Mutating a nanobody against a NIPSNAP family protein

The target is a NIPSNAP family containing protein from an Actinomycetes bacterium.

Target sequence: MKTTQLRRYEIQPGAMDAFVEWFSGPLVTARTAHGFHPESAFVDSRENLFFWVVSHEGAEDEFLAAEKIYEESAERALAFESYPGTITAKQASIVRPIPV

Starting nanobody, numbered sequentially along its chain: QVQLQESGGGLVQSGGSLRLSCAASRNVSAFAAMGWYRQAPGNQRELVASIRASGITDYVDSVKGRFTISRDIAENTVYLQMNSLNPEDTAVYYCKGSTYKGFDRVDYWGKGTQVTVSS

Backbone model:
């Protein structure tokens, strides 16, 4: 059983490349260390939006518990040392994938 | 809640040494950065030294070679070793810790400890 989350970030204009570099390296490393698996990621360059889908084994309660541990972790702190400060807004939703 | 508590301040003669300690109520490795700031009367609070989660340190030029920031993860404490003190180092010294709640930086400050260097 797997819980899936869709995340949407607004990125400061002109900052998408720096954000993607940080996301793909340090952030993904820290997330993966805590059992979070990036499923997909997308850039909307016209609107300065970044979307990604992340999953974790277990039910929603287990996902939220793992996220709390991750948020307070040394791995996350190390990743955020180099965070470029580019996210101006975020939204996140627990979602159910459908076959297409 | 995160609390930071400084200790080790006091009165010292010019040329002397002090070691400041900052005890954290949370694991110091969970901060993206920690550091020491100081404020003399009539001045703005200024950075003295910082240490990042990676262990990389930075210093203001006026203290390079005299001050050393370090941390002890097991004791949840950050230190500032201050050597070759002079009267211009007189100030209230504050511990700062920076975290990220989501993508928002959250800064925590201690209450400060007075350092007074007599000539």
């Amino acid at each position: 059983m797997k819980t899936t989350q869709l995340r949407r970030y607004e990125i400061q204009p002109g900052a998408m490349d720096a954000f993607v570099e940080w996301f793909s390296g340090p952030l993904v490393t820290a997330r993966t260390a805590h059992g979070f698996h990036p499923e997909s990621a997308f850039v909307d360059s016209r609107e300065n939006l970044f979307f990604w889908v992340v999953s974790h084994e277990g039910a929603e309660d287990e996902f939220l518990a793992a996220e709390k541990i991750y948020e307070e972790s040394a791995e996350r702190a190390l990743a955020f040392e180099s965070y470029p400060g580019t996210i101006t807004a975020k939204q996140a939703s627990i979602v159910r994938p459908i076959p297409v | 809640q995160v609390q930071l508590q400084e200790s080790g301040g006091g009165l010292v003669q010019s040329g002397g040494s002090l070691r400041l300690s900052c005890a954290a109520s949370r694991n110091v490795s969970a901060f993206a950065a920690m550091g020491w700031y100081r404020q003399a009367p009539g001045n703005q609070r200024e950075l003295v030294a910082s240490i990042r989660a990676s262990g990389i340190t930075d210093y203001v030029d006026s203290v390079k070679g005299r001050f050393t920031i370090s941390r002890d993860i097991a004791e949840n404490t950050v230190y500032l070793q201050m050597n070759s003190l002079n009267p211009e180092d007189t100030a209230v010294y504050y511990c700062k810790g920076s975290t990220y709640k989501g993508f928002d930086r959250v800064d925590y400050w201690g209450k400060g400890t007075q350092v007074t260097v007599s000539s």

All structures and binding outcomes here are model predictions, not measurements.

1. Would F31->D, in the nanobody's CDR1, be a gain or a loss for binding? A large predicted loss against the starting design, our reference. Both side chains only graze the target's helix residue A77, so the contacts do not explain it. Perhaps the aromatic ring supports the loop's shape in a way that a small, charged group cannot.

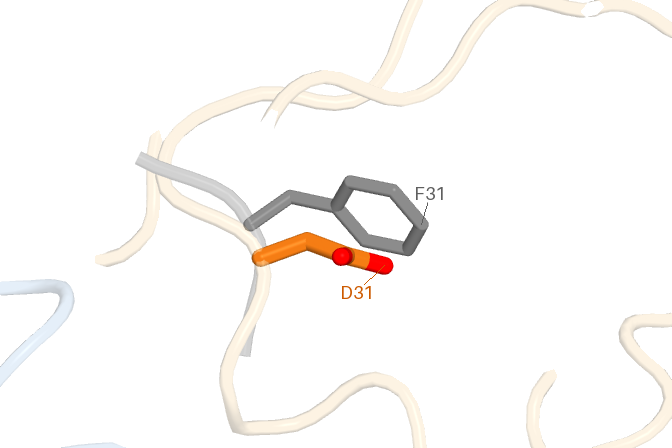
F31->D, in the close-up colours of gray for the old side chain, orange for the new and blue for target residues, none of which is near enough to draw here. Each close-up shows one of several predicted models, with close polar atoms joined by dashes; a bond that most other predictions lack is treated as absent in the text.

2. How, do A32->L in CDR1 and Y100->L in CDR3 change binding? They leave predicted binding about as it is, and the reference stays. L32 rests against target A77 and F80, which alanine only brushed. L100 keeps target F80 but gives up tyrosine's contact with Y83 and its backbone hydrogen bond to R76, while the nanobody's F103 loses target W22. A gain in one loop may offset losses in the other.

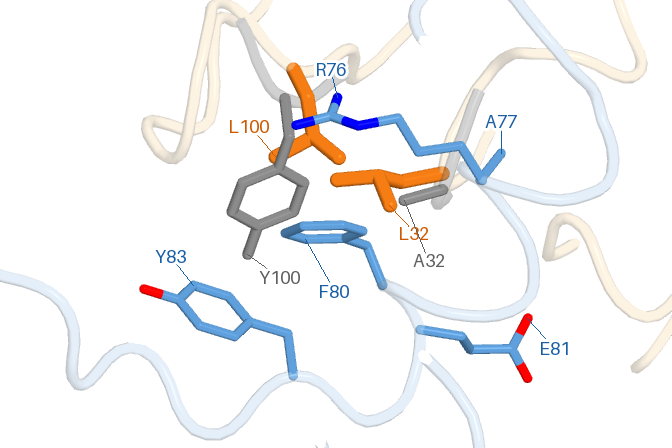
Y100->L and A32->L, with target R76, A77, F80, E81 and Y83.

3. Is T99->S, in CDR3, harmful or helpful? Neither, the prediction suggests, so we keep T99. Neither residue makes lasting contact with the target, and threonine's extra methyl group seems to matter little here.

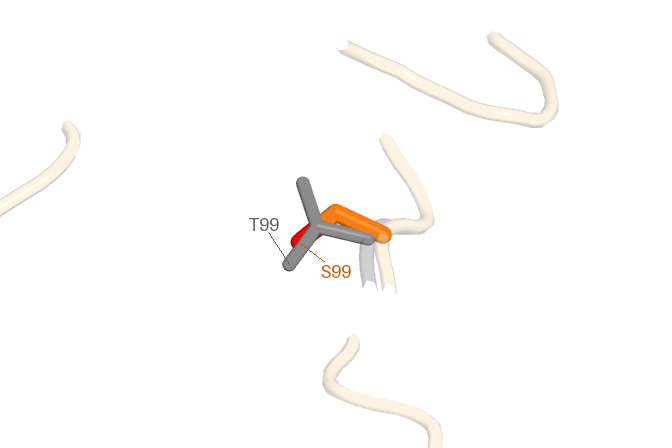
T99->S, with no target residue near enough to draw.

4. Is the S98->I variant, also in CDR3, an improvement over the reference? Yes, a predicted improvement, and it becomes the new reference. Like the serine before it, I98 has no steady contact with the target, so any benefit is presumably indirect. A branched, hydrophobic side chain might steady the base of the loop.

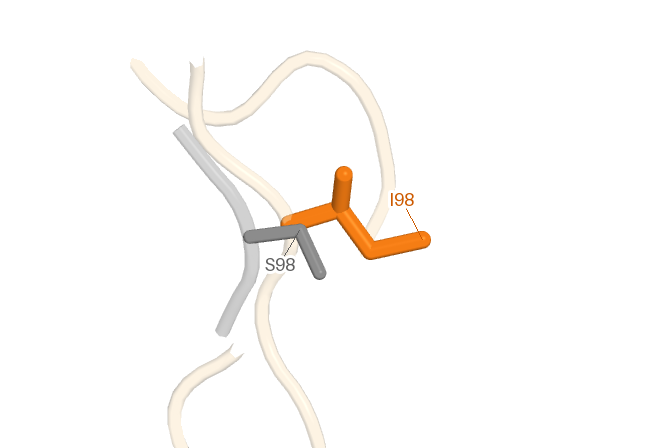
S98->I, with no target residue near enough to draw.

5. Is binding impaired by R52->Y and A53->I in CDR2? Yes, severely in the prediction, and both are dropped. In the reference, R52 lies against target E81, while A53 touches target A77 and L78 and hydrogen-bonds to E81 through the backbone. The variant has no reliable modelled placement. Lost positive charge or added bulk beside the helix could be responsible.

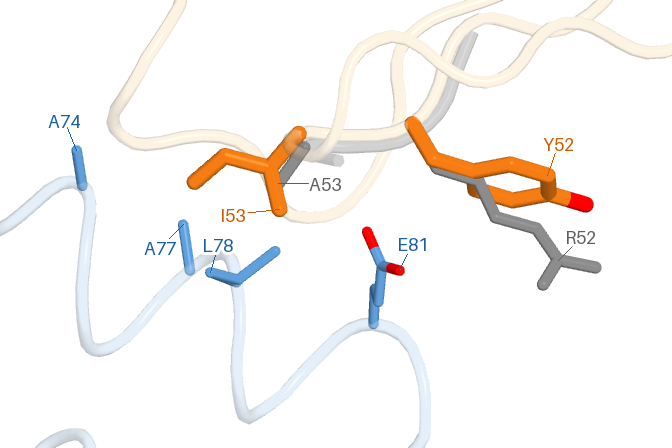
A53->I and R52->Y laid onto the earlier design's pose, with target A74, A77, L78 and E81.

6. Would the nanobody bind better or worse after R52->K and S54->R in CDR2? Much worse, by prediction, so the reference stands. K52 still touches target E81. R54 keeps the backbone hydrogen bond to that glutamate and replaces serine's other hydrogen bond with packing and a salt bridge. These favorable-looking contacts do not explain the loss, and a new charge pair is evidently no guarantee of improvement.

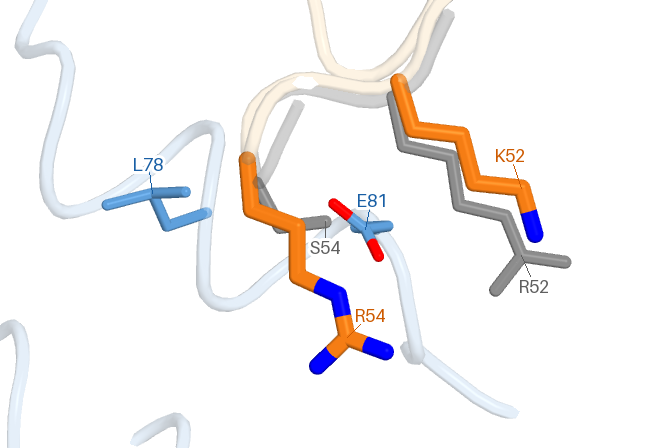
S54->R and R52->K, with target L78 and E81.

7. Would F31->I, in CDR1, be a gain or a loss? A large loss is predicted, and F31 stays. Isoleucine skims target A77 just as phenylalanine does, again leaving no explanation in the contacts. Since both aspartate and isoleucine fare badly, hydrophobicity alone seems insufficient, and the ring's size or shape may be what counts.

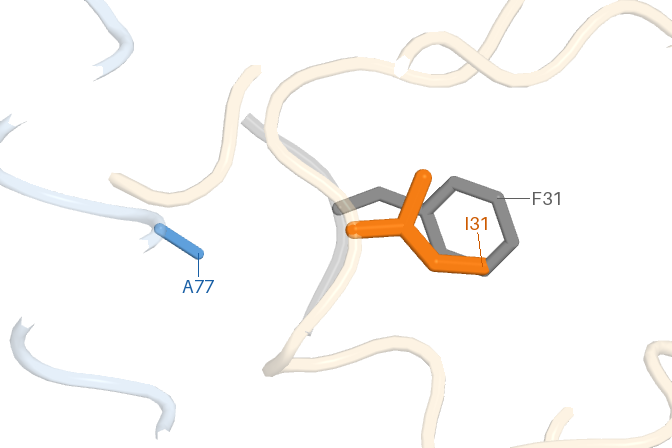
F31->I, with target A77.

8. What do A32->V and A33->E, in CDR1, do to binding? They boost predicted binding, and both join I98 in the reference. V32 sits against target A77, F80 and E81, where alanine scarcely reached, and the nanobody's R52 gains a salt bridge to E81. Position 33 has no steady target contact before or after. Valine plausibly fills a gap against the helix, but we cannot divide the credit between the mutations.

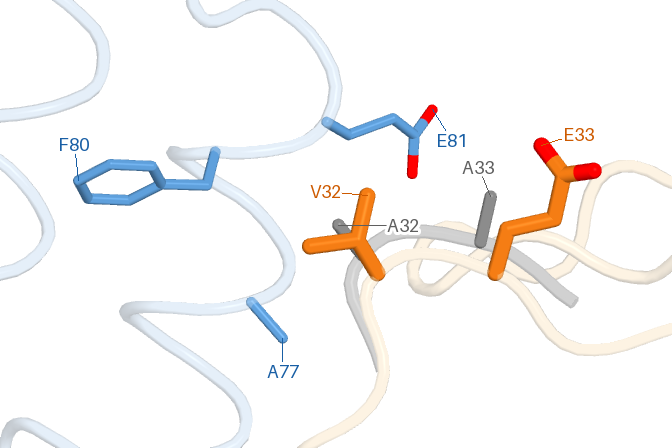
A32->V and A33->E, with target A77, F80 and E81.

9. Are S29->L in CDR1 and Y100->H in CDR3 harmful or helpful? Harmful, the model suggests, and neither is kept. L29 leans on target A74, replacing serine's faint contacts with S73, A74 and A77. H100 preserves tyrosine's backbone hydrogen bond to target R76 and its packing with F80 and Y83. The smaller, more polar ring may suit those aromatic neighbors less well, though leucine could equally be the cause.

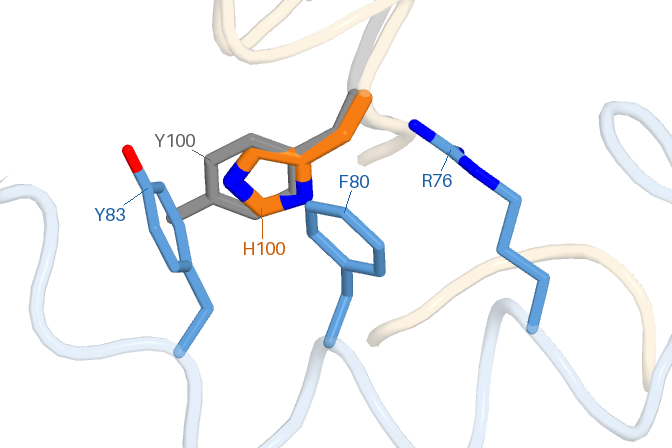
Y100->H, with target R76, F80 and Y83.

10. Is the A53->R variant, in CDR2, an improvement over the reference? No, it is a predicted step backward, so alanine stays. R53 retains the contact with target A77 and the backbone hydrogen bond to E81, and also reaches L78. However, the neighboring R52 loses its salt bridge. A long, charged side chain may fit poorly against this nonpolar stretch of helix.

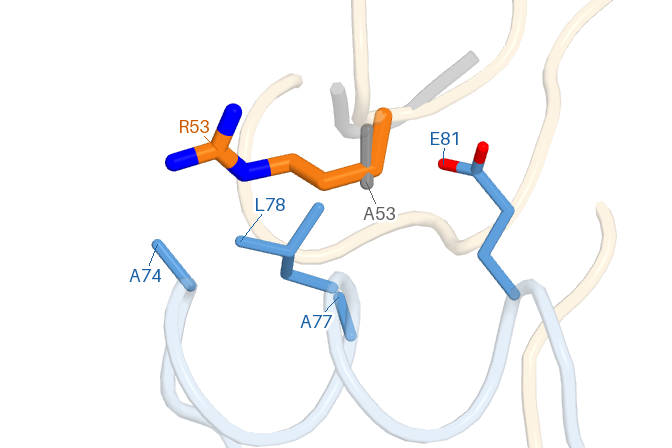
A53->R, with target A74, A77, L78 and E81.

11. Is binding impaired by Y100->F and F103->Q in CDR3? Yes, it is predicted to weaken, and the reference holds. F100 keeps tyrosine's contacts. F103 had nestled among target Y9, W22, F80, Y83, I87 and K90, whereas Q103 reaches only I87 and K90. The nanobody's R52 also loses its salt bridge. Putting a polar amide in an aromatic pocket is the likelier cause, although it is not tested alone.

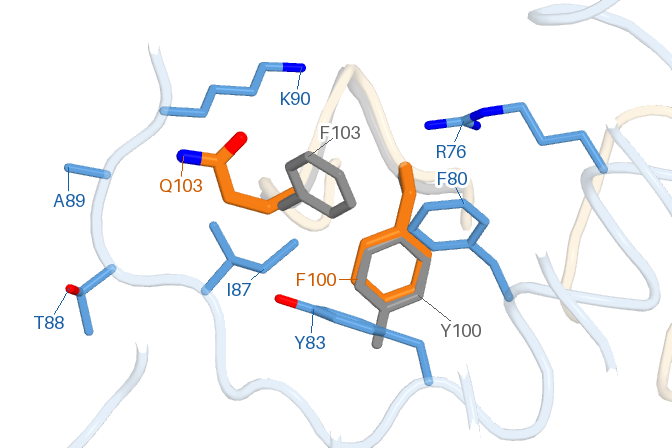
F103->Q and Y100->F, with target R76, F80, Y83, I87, T88, A89 and K90.

12. Would the nanobody bind better or worse after S54->T in CDR2 and G102->S in CDR3? Far worse, in the model, and both are set aside. T54 touches target L78 but loses serine's hydrogen bonds to E81, and the nanobody's A53 loses its backbone bond to E81 too. S102 keeps glycine's backbone bond to target R76 and adds a hydrogen bond to K90. That addition seems too little to offset the disruption around E81.

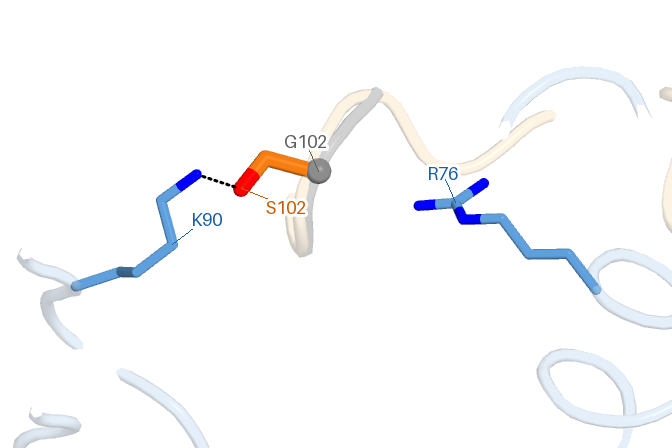
G102->S, with target R76 and K90.

13. Would A53->G in CDR2 and F103->N in CDR3 be a gain or a loss? A heavy predicted loss, so neither is carried forward. The model cannot place this variant with confidence, leaving no new contacts to read. Glycine removes the methyl group beside target A77 and may loosen CDR2, while asparagine is small and polar for the pocket phenylalanine filled. Either could contribute.

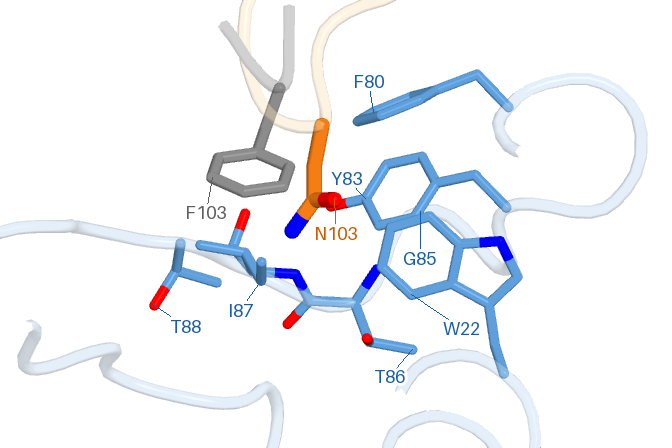
F103->N laid onto the earlier design's pose, with target W22, F80, Y83, G85, T86, I87 and T88.

14. How do S29->A in CDR1 and F103->M in CDR3 change binding? They erode predicted binding, and the reference is unchanged. A29 settles against target A74, which serine only brushed. M103 holds on to target F80 and I87 but loses Y9, W22, Y83 and K90, and the nanobody's R52 salt bridge disappears. Methionine is hydrophobic, yet its flexible chain probably fills the pocket less well than a flat ring.

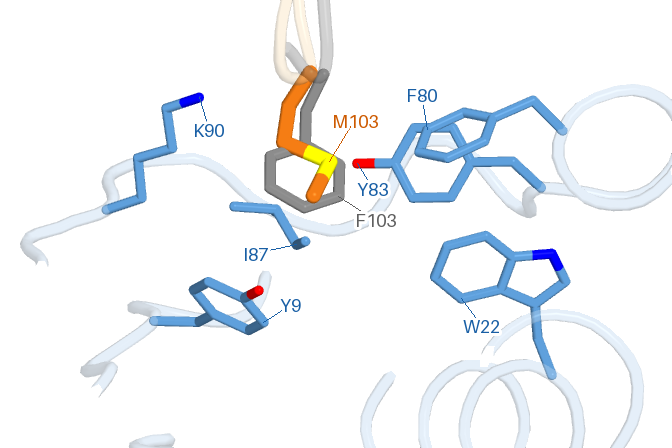
F103->M, with target Y9, W22, F80, Y83, I87 and K90.

15. Is S29->M, in CDR1, harmful or helpful? Neither, as far as the model can tell, and serine stays. Both residues lightly touch target S73, A74 and A77. The nanobody's R52 loses its salt bridge here too, at no clear cost, so that loss alone probably does not explain the earlier setbacks.

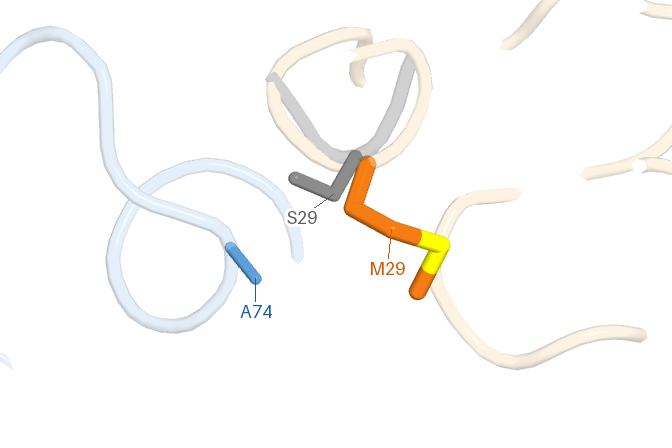
S29->M, with target A74.

16. Is the variant with S54->I in CDR2 and G102->L in CDR3 an improvement over the reference? No, it is predicted to be a long step backward and is discarded. No dependable complex emerges. Isoleucine lacks the hydroxyl that serine offers target E81, and leucine adds bulk where glycine's backbone bonds to target R76. Either change might unseat its loop.

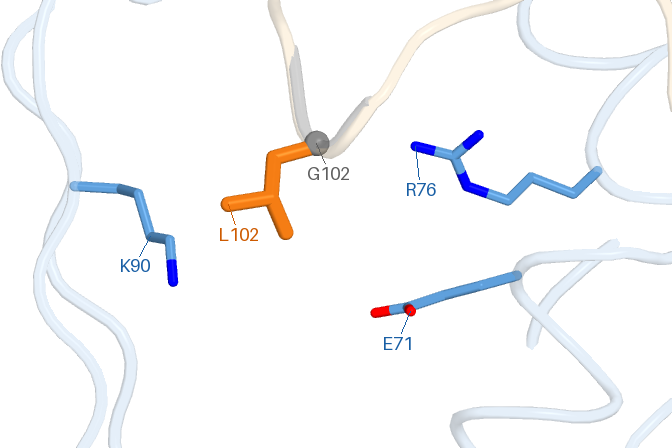
G102->L, with target E71, R76 and K90.

17. Is binding impaired by R52->Q in CDR2 and F103->P in CDR3? Yes, predicted binding falls sharply, and we keep the reference. The variant's position on the target is uncertain. Glutamine lacks the charge that pairs arginine with target E81, while proline removes the pocket-filling ring and constrains the backbone. Both main contact regions are probably disturbed at once.

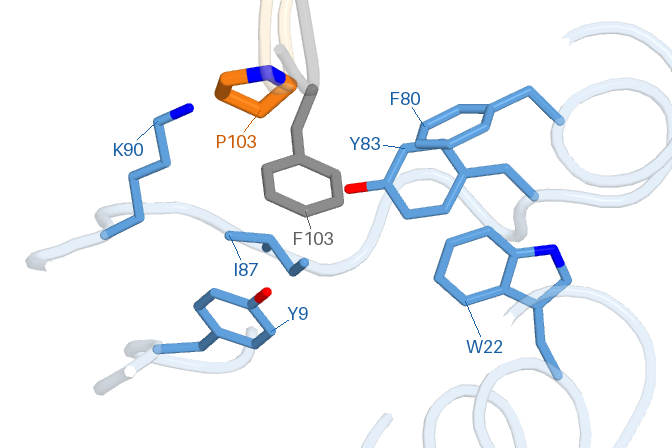
F103->P laid onto the earlier design's pose, with target Y9, W22, F80, Y83, I87 and K90.

18. Would the nanobody bind better or worse after R26->I in CDR1? Neither, as predicted binding is similar, and R26 remains. Arginine only just reaches target E72, and isoleucine makes no lasting contact. These opposite charges at the rim of the interface seem to contribute little.

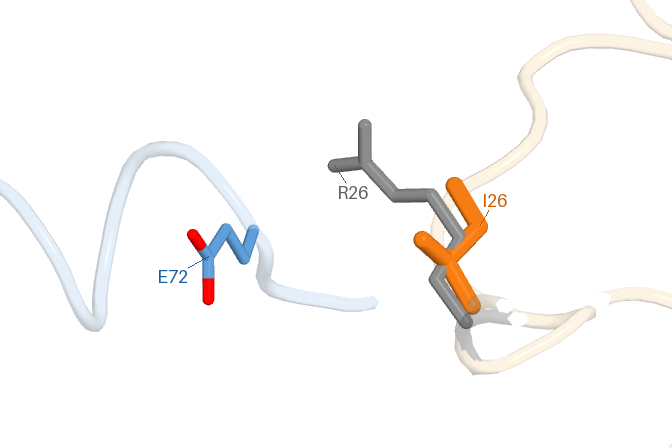
R26->I, with target E72.

19. Would V32->L in CDR1 and S54->D in CDR2 be a gain or a loss? A large computed loss, and neither is adopted. L32 keeps target F80 but loses valine's contacts with A77 and E81. D54 gives up serine's hydrogen bonds and puts a negative charge beside target E81, although the nanobody's A53 now packs against that residue. Repulsion is the likelier culprit, since leucine at 32 was tolerated in round 2, albeit in a different background.

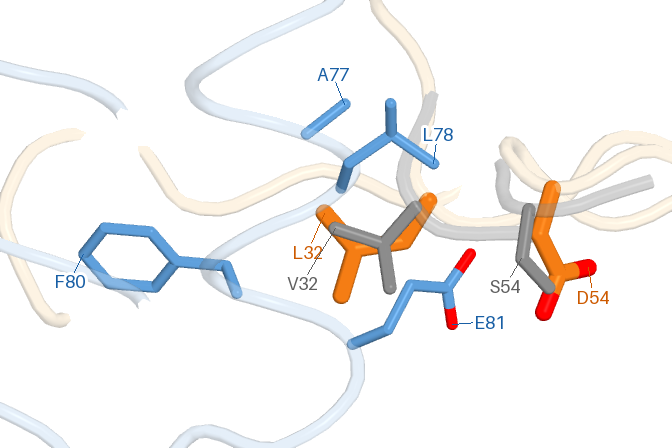
V32->L and S54->D, with target A77, L78, F80 and E81.

The best design overall is the reference from round 8, carrying A32->V, A33->E and S98->I. It is predicted to bind far better than the starting nanobody, with a confidently modelled interface.

Final sequence: QVQLQESGGGLVQSGGSLRLSCAASRNVSAFVEMGWYRQAPGNQRELVASIRASGITDYVDSVKGRFTISRDIAENTVYLQMNSLNPEDTAVYYCKGITYKGFDRVDYWGKGTQVTVSS

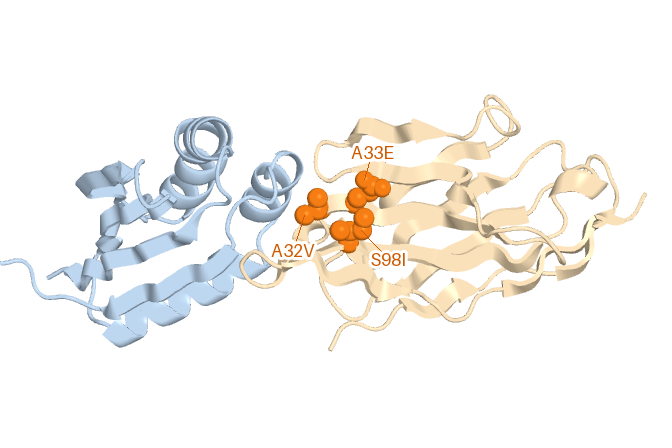
The final complex, with the target in pale blue, the nanobody in pale orange and the side chains that differ from the start as orange spheres.

What, then, does this target want from a binder? The predictions favor a CDR3 that meets its aromatic surface with rings: F103 in the pocket formed by target Y9, W22, F80, Y83, I87 and K90, and Y100 against target F80 and Y83. The nanobody's Y100 and G102 also make backbone hydrogen bonds to target R76. Around target E81, the predictions favor a CDR2 with positively charged R52, small A53 and hydrogen-bonding S54. Every variant altering 52, 53, 54, 102 or 103 fares worse, though only position 53 is tested alone.

Beside the target helix, the predictions favor a compact hydrophobic V32, introduced together with E33. They also favor F31 and I98, which make little or no target contact and may shape the loops. Nanobody positions 26, 29 and 99 each tolerate the single mutation tried there. The changes to avoid, by these predictions, are removing the ring at 31 or 103, adding bulk at 53, 54 or 102, and placing a negative charge next to target E81.